# Shaping a minibinder against a DUF3299 protein

Our starting design is a 73-residue minibinder that lays two helices across the strands and neighboring loops of its target, a DUF3299 domain-containing protein from Sphingomonadaceae.

Target sequence: MRVAGWMMPLENSSRQSHFVLLAYPPGCPFHLHALPNQFIEVRTSQPIAVEERRAITLTGTLRLTGQDESGIFYRLVNARQIDS

Starting design: NSSSSSAEEARRMRLLEKIPRQMLRIFKEGGMSSKERRAFIRKAARAIPVLIEVMPDASDEEIRAFLEAILNQ

Co-folded model of the target and the binder:
């Protein structure tokens, strides 16, 4: 799964392995409007640099976390940053 | 002939840029721990998508006020 959005760091370091992404709709042209903008809880396989000035693109495995428990419906695990 | 999809995307991009920046400013100004940041994001998660949809032209001040109201719930 590929997602793009804005990093919201949860840690106080220059590199993050756990953060929240405020995501654009998923990048499928036929399904651009299928999902609203979402917060995605992200866990990366390797720490990645904080990016506060531009959106980032990630790949990973998307999981549903359930609406009632967190207010954050999606988690991306084994995530890594890609530049596209 | 409408360019509304392009203009709508530009408005959405502006909000998507502003909201995380205002949240990060609040985190830093308040000296918020990782746990506190996660808790605030959890409170905001249901409301911020609504803000993006309903107020696509929200100013920095409106976004900040909205976020501070969530923080003080």
């Amino acid at each position: 799964m590929r997602v793009a959005g804005w990093m919201m760091p949860l840690e106080n370091s220059s590199r993050q392995s756990h953060f929240v992404l405020l995501a654009y709709p998923p990048g499928c042209p036929f399904h651009l409007h299928a999902l609203p903008n979402q917060f995605i809880e992200v866990r990366t396989s390797q720490p990645i640099a904080v990016e506060e000035r531009r959106a980032i693109t990630l790949t990973g495995t998307l999981r549903l976390t359930g609406q009632d428990e967190s207010g954050i419906f999606y988690r991306l695990v084994n995530a890594r940053q890609i530049d596209s | 002939n409408s360019s509304s999809s392009s203009a709508e995307e530009a408005r959405r991009m502006r909000l998507l840029e502003k909201i995380p920046r205002q949240m990060l400013r609040i985190f830093k100004e308040g000296g918020m721990s990782s746990k506190e940041r996660r808790a605030f994001i959890r409170k905001a998660a249901r409301a911020i998508p609504v803000l993006i949809e309903v107020m696509p032209d929200a100013s920095d001040e409106e976004i900040r006020a909205f976020l501070e109201a969530i923080l003080n719930q």

The binder's first helix covers target W6, M8, L22 and Y24, and its K28 forms a salt bridge with target E52. The second helix runs from the target's L10 loop across V20 and F39. All structures and binding effects here are computed estimates, untested by experiment.

We compare each new design with the best so far, the working design, and keep its mutations only if it does better. Mutated positions always belong to the binder.

## S3P and P20A

S3 has no steady target contact, while P20, in the first helix, rests against target W6 and L22. The predicted outcome is a gain of affinity, and both mutations enter the working design.

P3 stays free and A20 touches only W6, but binder M23 now reaches target F39, and I52 reaches target N37. Removing a proline may let the helix settle, although the two mutations are not tested separately.

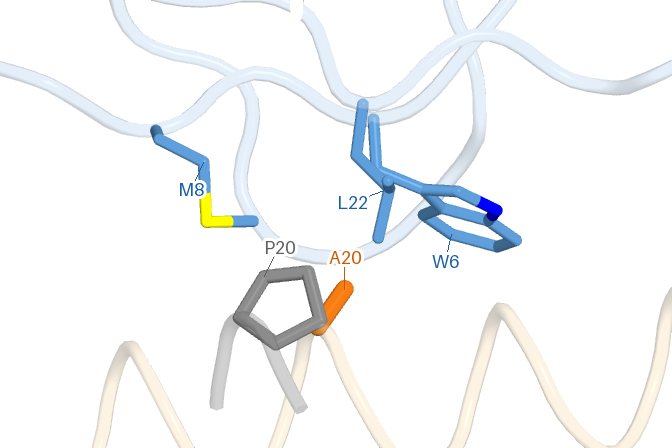
P20A beside target W6, M8 and L22, with the old side chain gray, the new one orange and target residues blue. The close-ups each come from a single predicted structure, whose polar contacts are dashed; the text counts only contacts that most of the models share.

## R37G and I41T

In the second helix, R37 lies against target L10 and hydrogen-bonds to N12 and the P9 backbone. I41 covers target V20 and F39. This variant's predicted grip is far looser than before.

It has no reliable placement on the target. Losing hydrogen bonds and hydrophobic bulk together probably undermines the helix's footing.

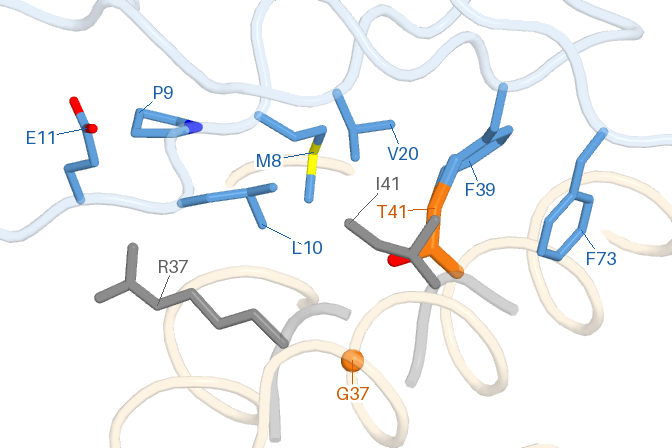
I41T and R37G near target P9, L10, V20 and F39.

## E9R, L16A and R37K

E9 only grazes the target around Y24, whereas L16, also in the first helix, sits against L22, Y24 and P25. R37 holds the L10 loop. In predicted binding, the advantage goes to the working design, by a wide margin.

The variant's position is uncertain. Alanine may leave a gap, and lysine may not reproduce arginine's hydrogen bonds.

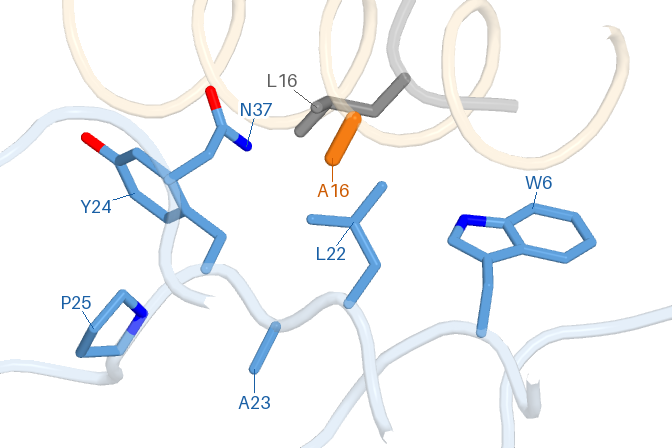
L16A with target L22, Y24 and P25.

## L16M, R37Q and A45N

L16 and R37 start from those same contacts, and A45, in the second helix, faces target F39. The computed binding outcome is a large loss.

No dependable pose emerges. Glutamine shortens the reach toward the loop and asparagine puts a polar group by an aromatic ring, so there is more than one plausible cause.

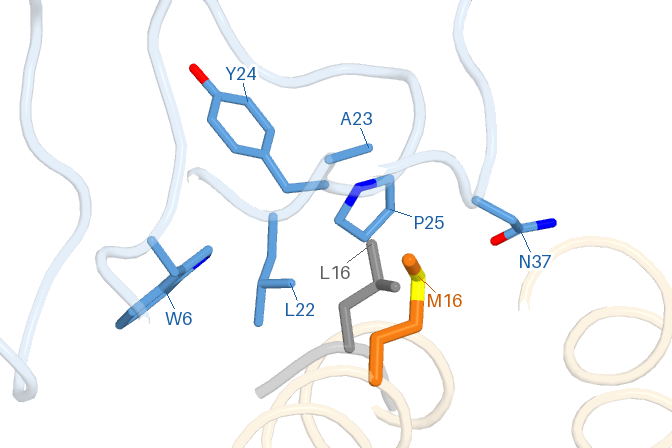
L16M with target L22, Y24 and P25.

## A10E and R38M

A10 makes no lasting contact, and R38, in the second helix, just brushes target L10 and H18. The model marks this as probably a better binder, and we carry both mutations forward.

E10 stays off the target, while M38 settles against L10, V20 and E41. Binder R12 and I19 also pick up target P25 and L22. A flexible nonpolar chain seems to suit this largely hydrophobic patch, though E10 may contribute.

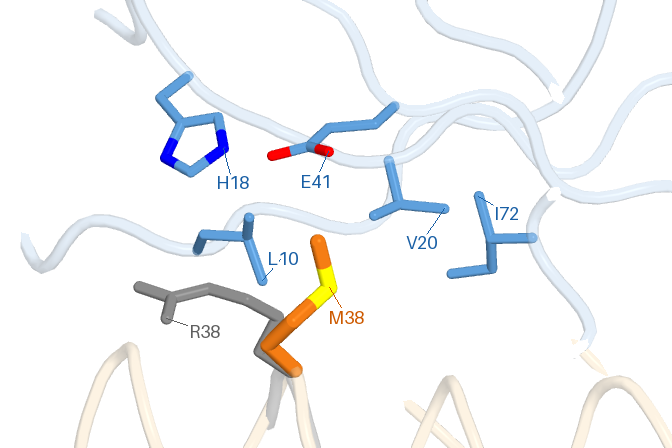
R38M among target L10, H18, V20 and E41.

## S2P, M13K and R21F

M13, in the first helix, leans on target Y24, while S2 and R21 have no steady partners. Carrying these mutations, the binder is predicted to bind better, and all three join the working design.

P2 remains free, K13 keeps Y24, and F21 meets target R53, although the contacts of binder R12 and I19 disappear. An aromatic ring can pair well with arginine, which may explain part of the gain.

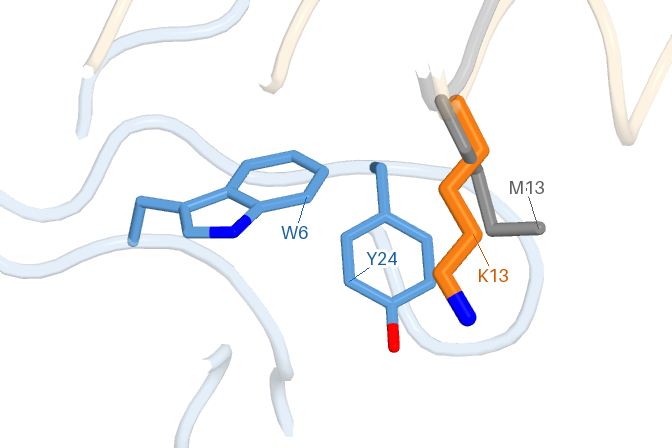
M13K beside target W6 and Y24.

## K13M and L24W

K13 touches target Y24, and L24, in the first helix, nestles against M8, P9 and E52. The prediction is a loss of affinity.

M13 adds W6. W24 reaches target V50 and E51 but gives up M8, and binder M23 loses F39. The large ring may be drawing the helix away from its hydrophobic seat.

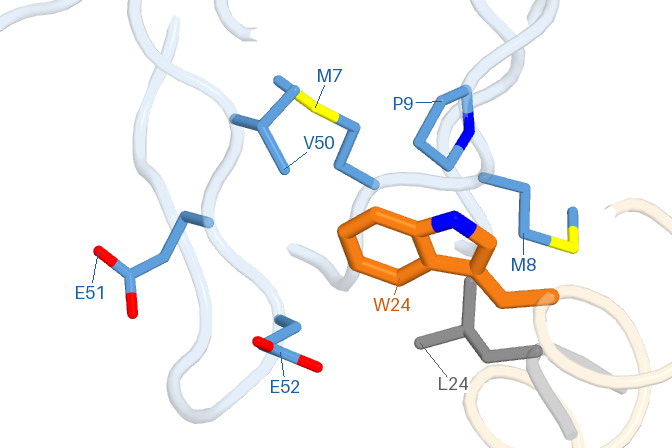
L24W near target M8, P9, V50 and E52.

## K13D, L24Y and R42I

We begin again with K13 on target Y24 and L24 by M8, P9 and E52, while R42, in the second helix, touches I72. The modeled grip is much looser.

D13 trades Y24 for W6, I42 trades I72 for S70, and Y24 of the binder trades M8 for V50. Binder F27 also loses M8, and M23 loses F39. Weaker coverage of these hydrophobic residues is a plausible cost.

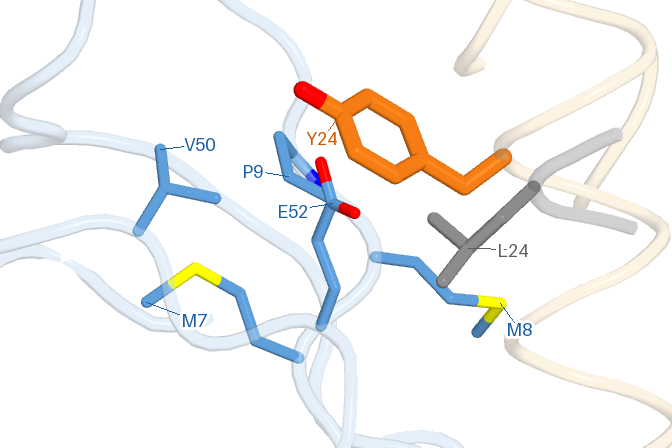
L24Y near target M8, P9, V50 and E52.

## L16P, L24F and A45H

L16 now spans target W6, L22 and Y24, binder L24 touches M8, P9 and E52, and A45 faces F39 and G71. The predicted advantage lies heavily with the working design.

P16 loses L22, F24 loses M8, and binder M23 loses F39. H45 gains a hydrogen bond to the G71 backbone, apparently too little to offset those losses and a proline's likely strain on the helix.

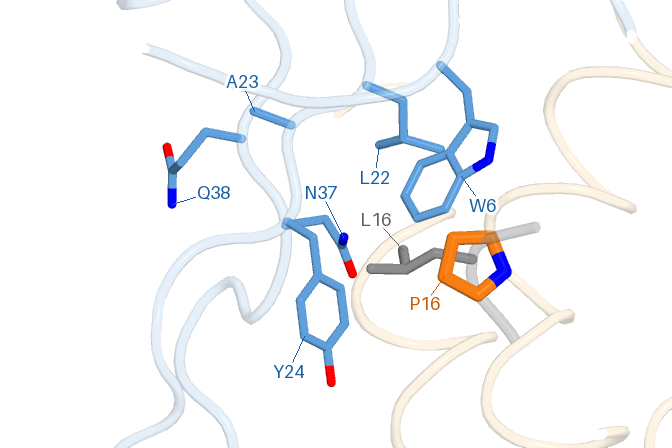
L16P beside target W6, L22 and Y24.

## E17F, R42W and R46Y

E17, in the first helix, rests on target W6. R42 touches I72, and R46 skims the loop from E69 to G71. For computed binding, the result is a large loss.

F17 keeps W6, W42 moves to S70 and G71, and Y46 finds no steady partner. Binder M23 and P49 lose target F39 and P36. Removing two arginines beside an acidic loop may be unfavorable.

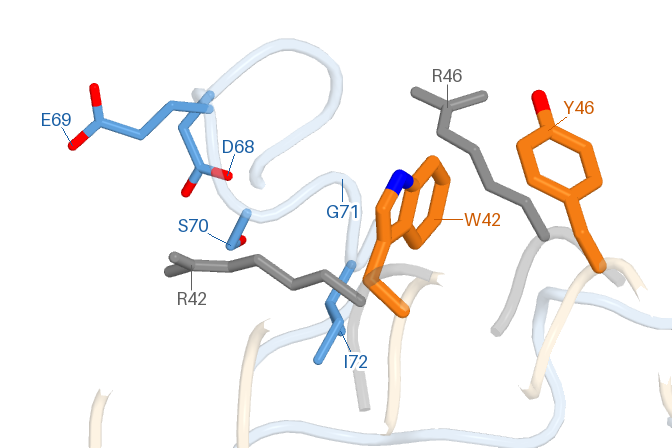
R42W and R46Y along the target loop from D68 to I72.

## M23F and R37L

M23 bridges target M8 and F39, while R37 touches L10 and bonds to the P9 backbone. The model's verdict is probably a far worse binder.

The variant cannot be placed with confidence. Leucine's side chain cannot make that hydrogen bond, and a rigid ring may fit poorly where methionine bends.

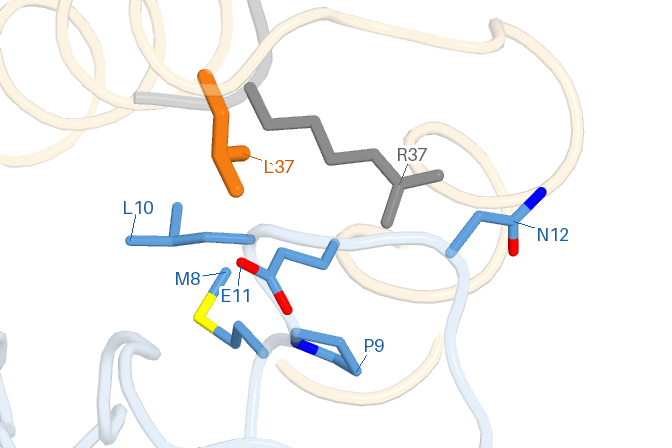
R37L beside target P9, L10 and N12.

## E17I and R37F

E17 lies against target W6, and R37 grips P9 and L10. With these mutations, the binder is expected to bind far worse than the working design.

I17 keeps W6 and F37 touches M8 and L10, but the backbone hydrogen bond is gone and the pose shifts. Binder M23 loses both M8 and F39. That bond may help set the binder's alignment.

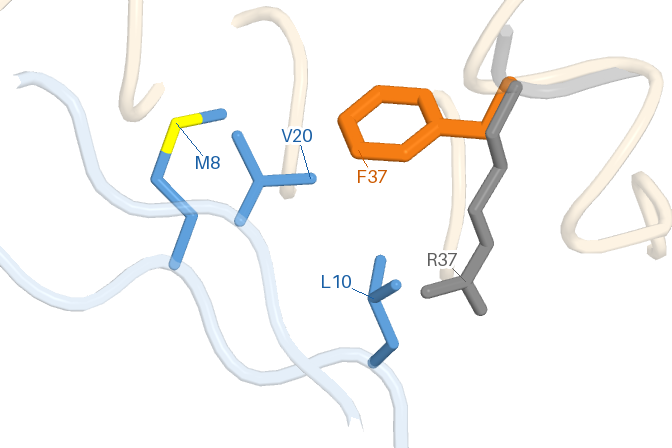
R37F near target M8, L10 and V20, with the old binder laid onto the new pose.

## L16V and F21A

L16 covers target W6, L22 and Y24, and F21 meets R53. Here the predicted outcome is reduced affinity.

V16 no longer reaches W6, and A21 has no stable contact. Both smaller side chains probably leave useful surface uncovered.

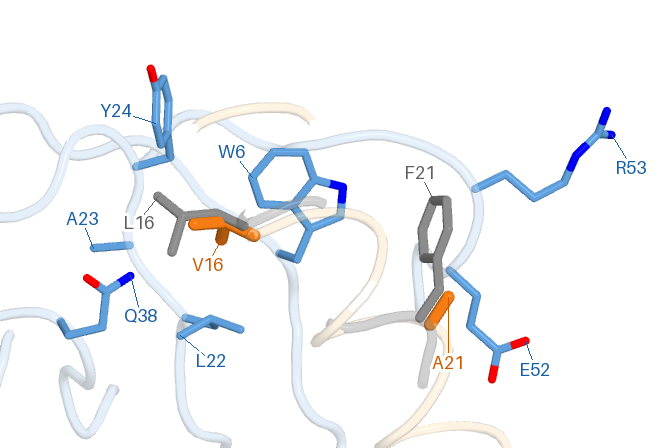
L16V and F21A with target W6, L22, Y24 and R53.

## F27M and R37H

F27, in the first helix, sits against target M8, and R37 holds P9 and L10. The predicted hold on the target is far looser than before.

The model finds no convincing pose. Histidine may be too short for arginine's job, and the removal of the F27 ring could matter too.

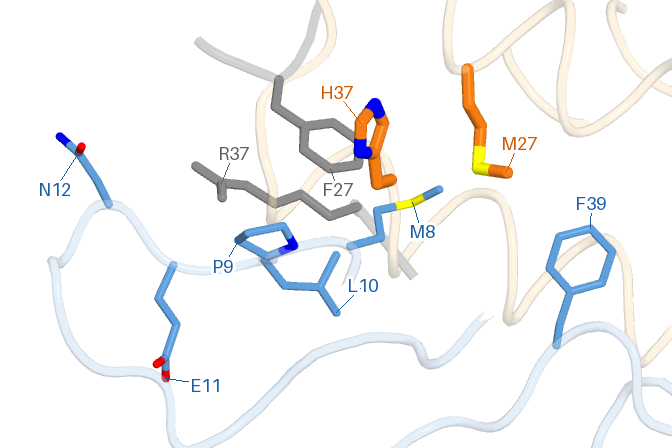
R37H and F27M near target M8, P9 and L10.

## L24A and R37K

L24 fills the space by target M8, P9 and E52, close to where R37 bonds to the P9 backbone. The working design has the advantage in predicted binding.

A24 loses its contacts, K37 keeps L10 without the hydrogen bond, and binder L16 loses L22. This time lysine leaves a defined pose, suggesting that it alone does not explain the earlier design's uncertain placement.

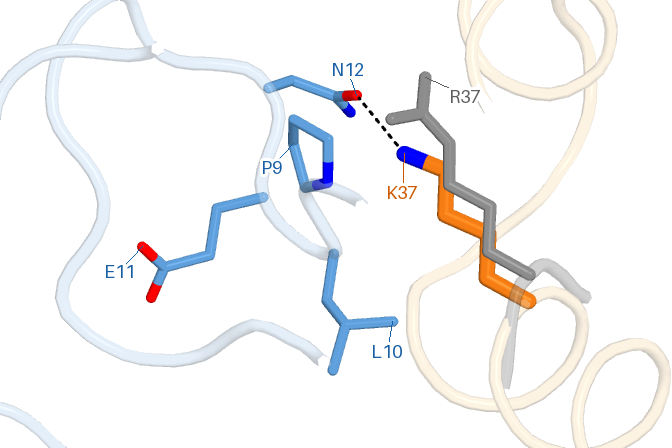
R37K beside target P9, L10 and N12.

## L24E and R46A

L24 touches target M8, P9 and E52, while R46 only brushes the S70 loop. Against the working design, the modeled binding outcome is a large loss.

E24 abandons M8 and P9 and sits close to E52, where like charges probably repel. A backbone hydrogen bond between A46 and target S70, and a salt bridge between binder R42 and target D68, do not appear to compensate.

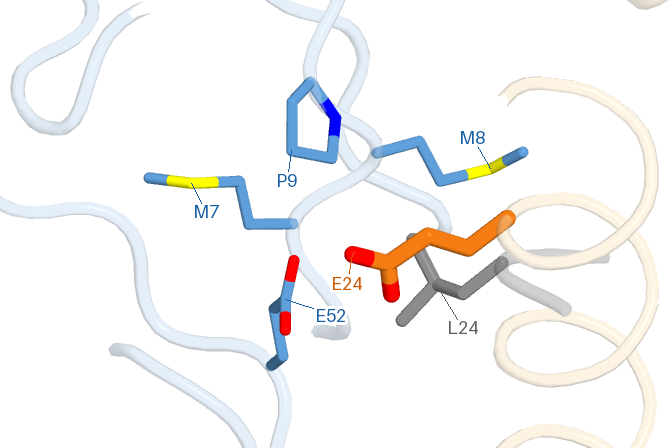
L24E beside target M8, P9 and E52.

## M38F and I41F

M38 contacts target L10, V20 and E41, and I41 covers V20 and F39. The prediction marks this as probably a much worse binder.

Both rings touch more of the target, with F38 adding I72 and F41 adding M8 and L10. Yet binder L24, F27 and P49 lose target P9, M8 and P36, respectively. The extra bulk may prop the surfaces apart.

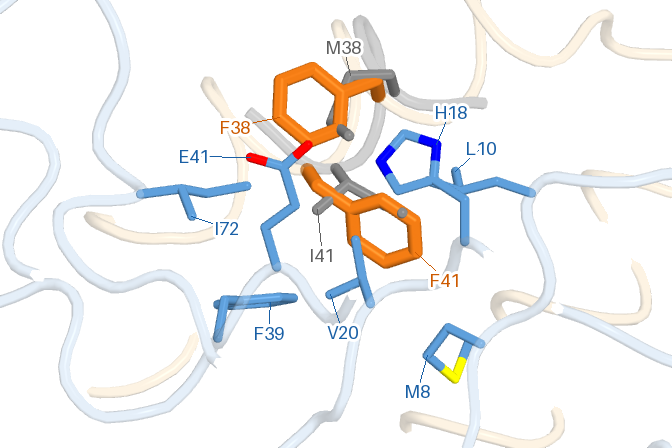
M38F and I41F among target M8, L10, V20, F39 and I72.

## E17R and F21H

E17 rests on target W6, and F21 on R53. Carrying this pair, the binder is predicted to bind far worse.

Its placement is unreliable, so contacts cannot explain the result. Adding positive charge near target R53 while weakening the aromatic pairing is one possibility.

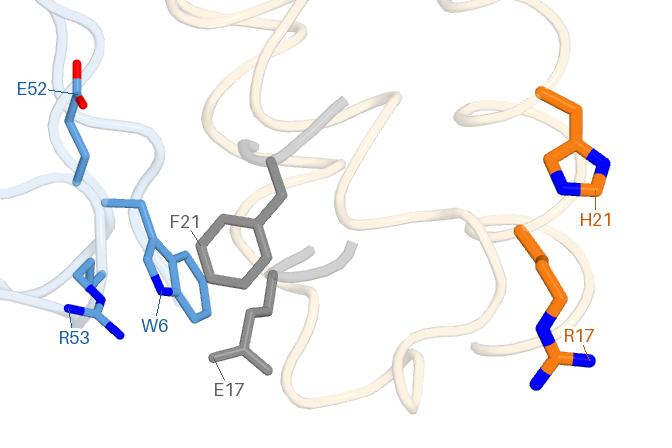
F21H and E17R near target W6, E52 and R53, with the variant laid onto the earlier design's pose.

## What this target wants

The best design overall combines S2P, S3P, A10E, M13K, P20A, R21F and R38M. It is predicted to bind far better than the start, with a confidently modeled interface.

Final design: NPPSSSAEEERRKRLLEKIAFQMLRIFKEGGMSSKERMAFIRKAARAIPVLIEVMPDASDEEIRAFLEAILNQ

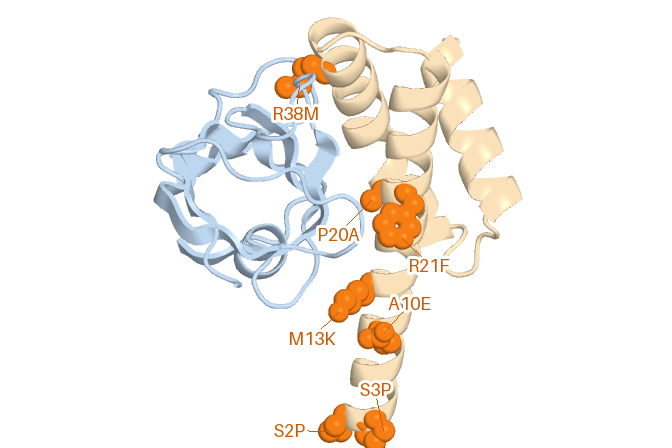
The final complex, with the target pale blue, the binder pale orange and side chains that differ from the start as orange spheres.

Because the mutations come in groups, the lessons for single positions remain inferences. On the first helix, the predictions favor fitted hydrophobic side chains: L16 over target W6, L22 and Y24, and M23, L24 and F27 around target M8. They also favor a small A20 and an aromatic F21 by target R53. Binder E17 on target W6 and the K28 salt bridge to target E52 persist from the start.

On the second helix, the predictions favor arginine at 37, bonding to the target's P9 backbone; every design that replaces it fares worse. They favor flexible M38 and medium-sized I41 over target V20, with a small A45 against F39.

The changes to avoid, by these predictions, are a shortened side chain or proline at 16, an aromatic, acidic or tiny residue at 24, and paired rings at 38 and 41. Extra contacts seem to help only when the rest of the interface stays seated.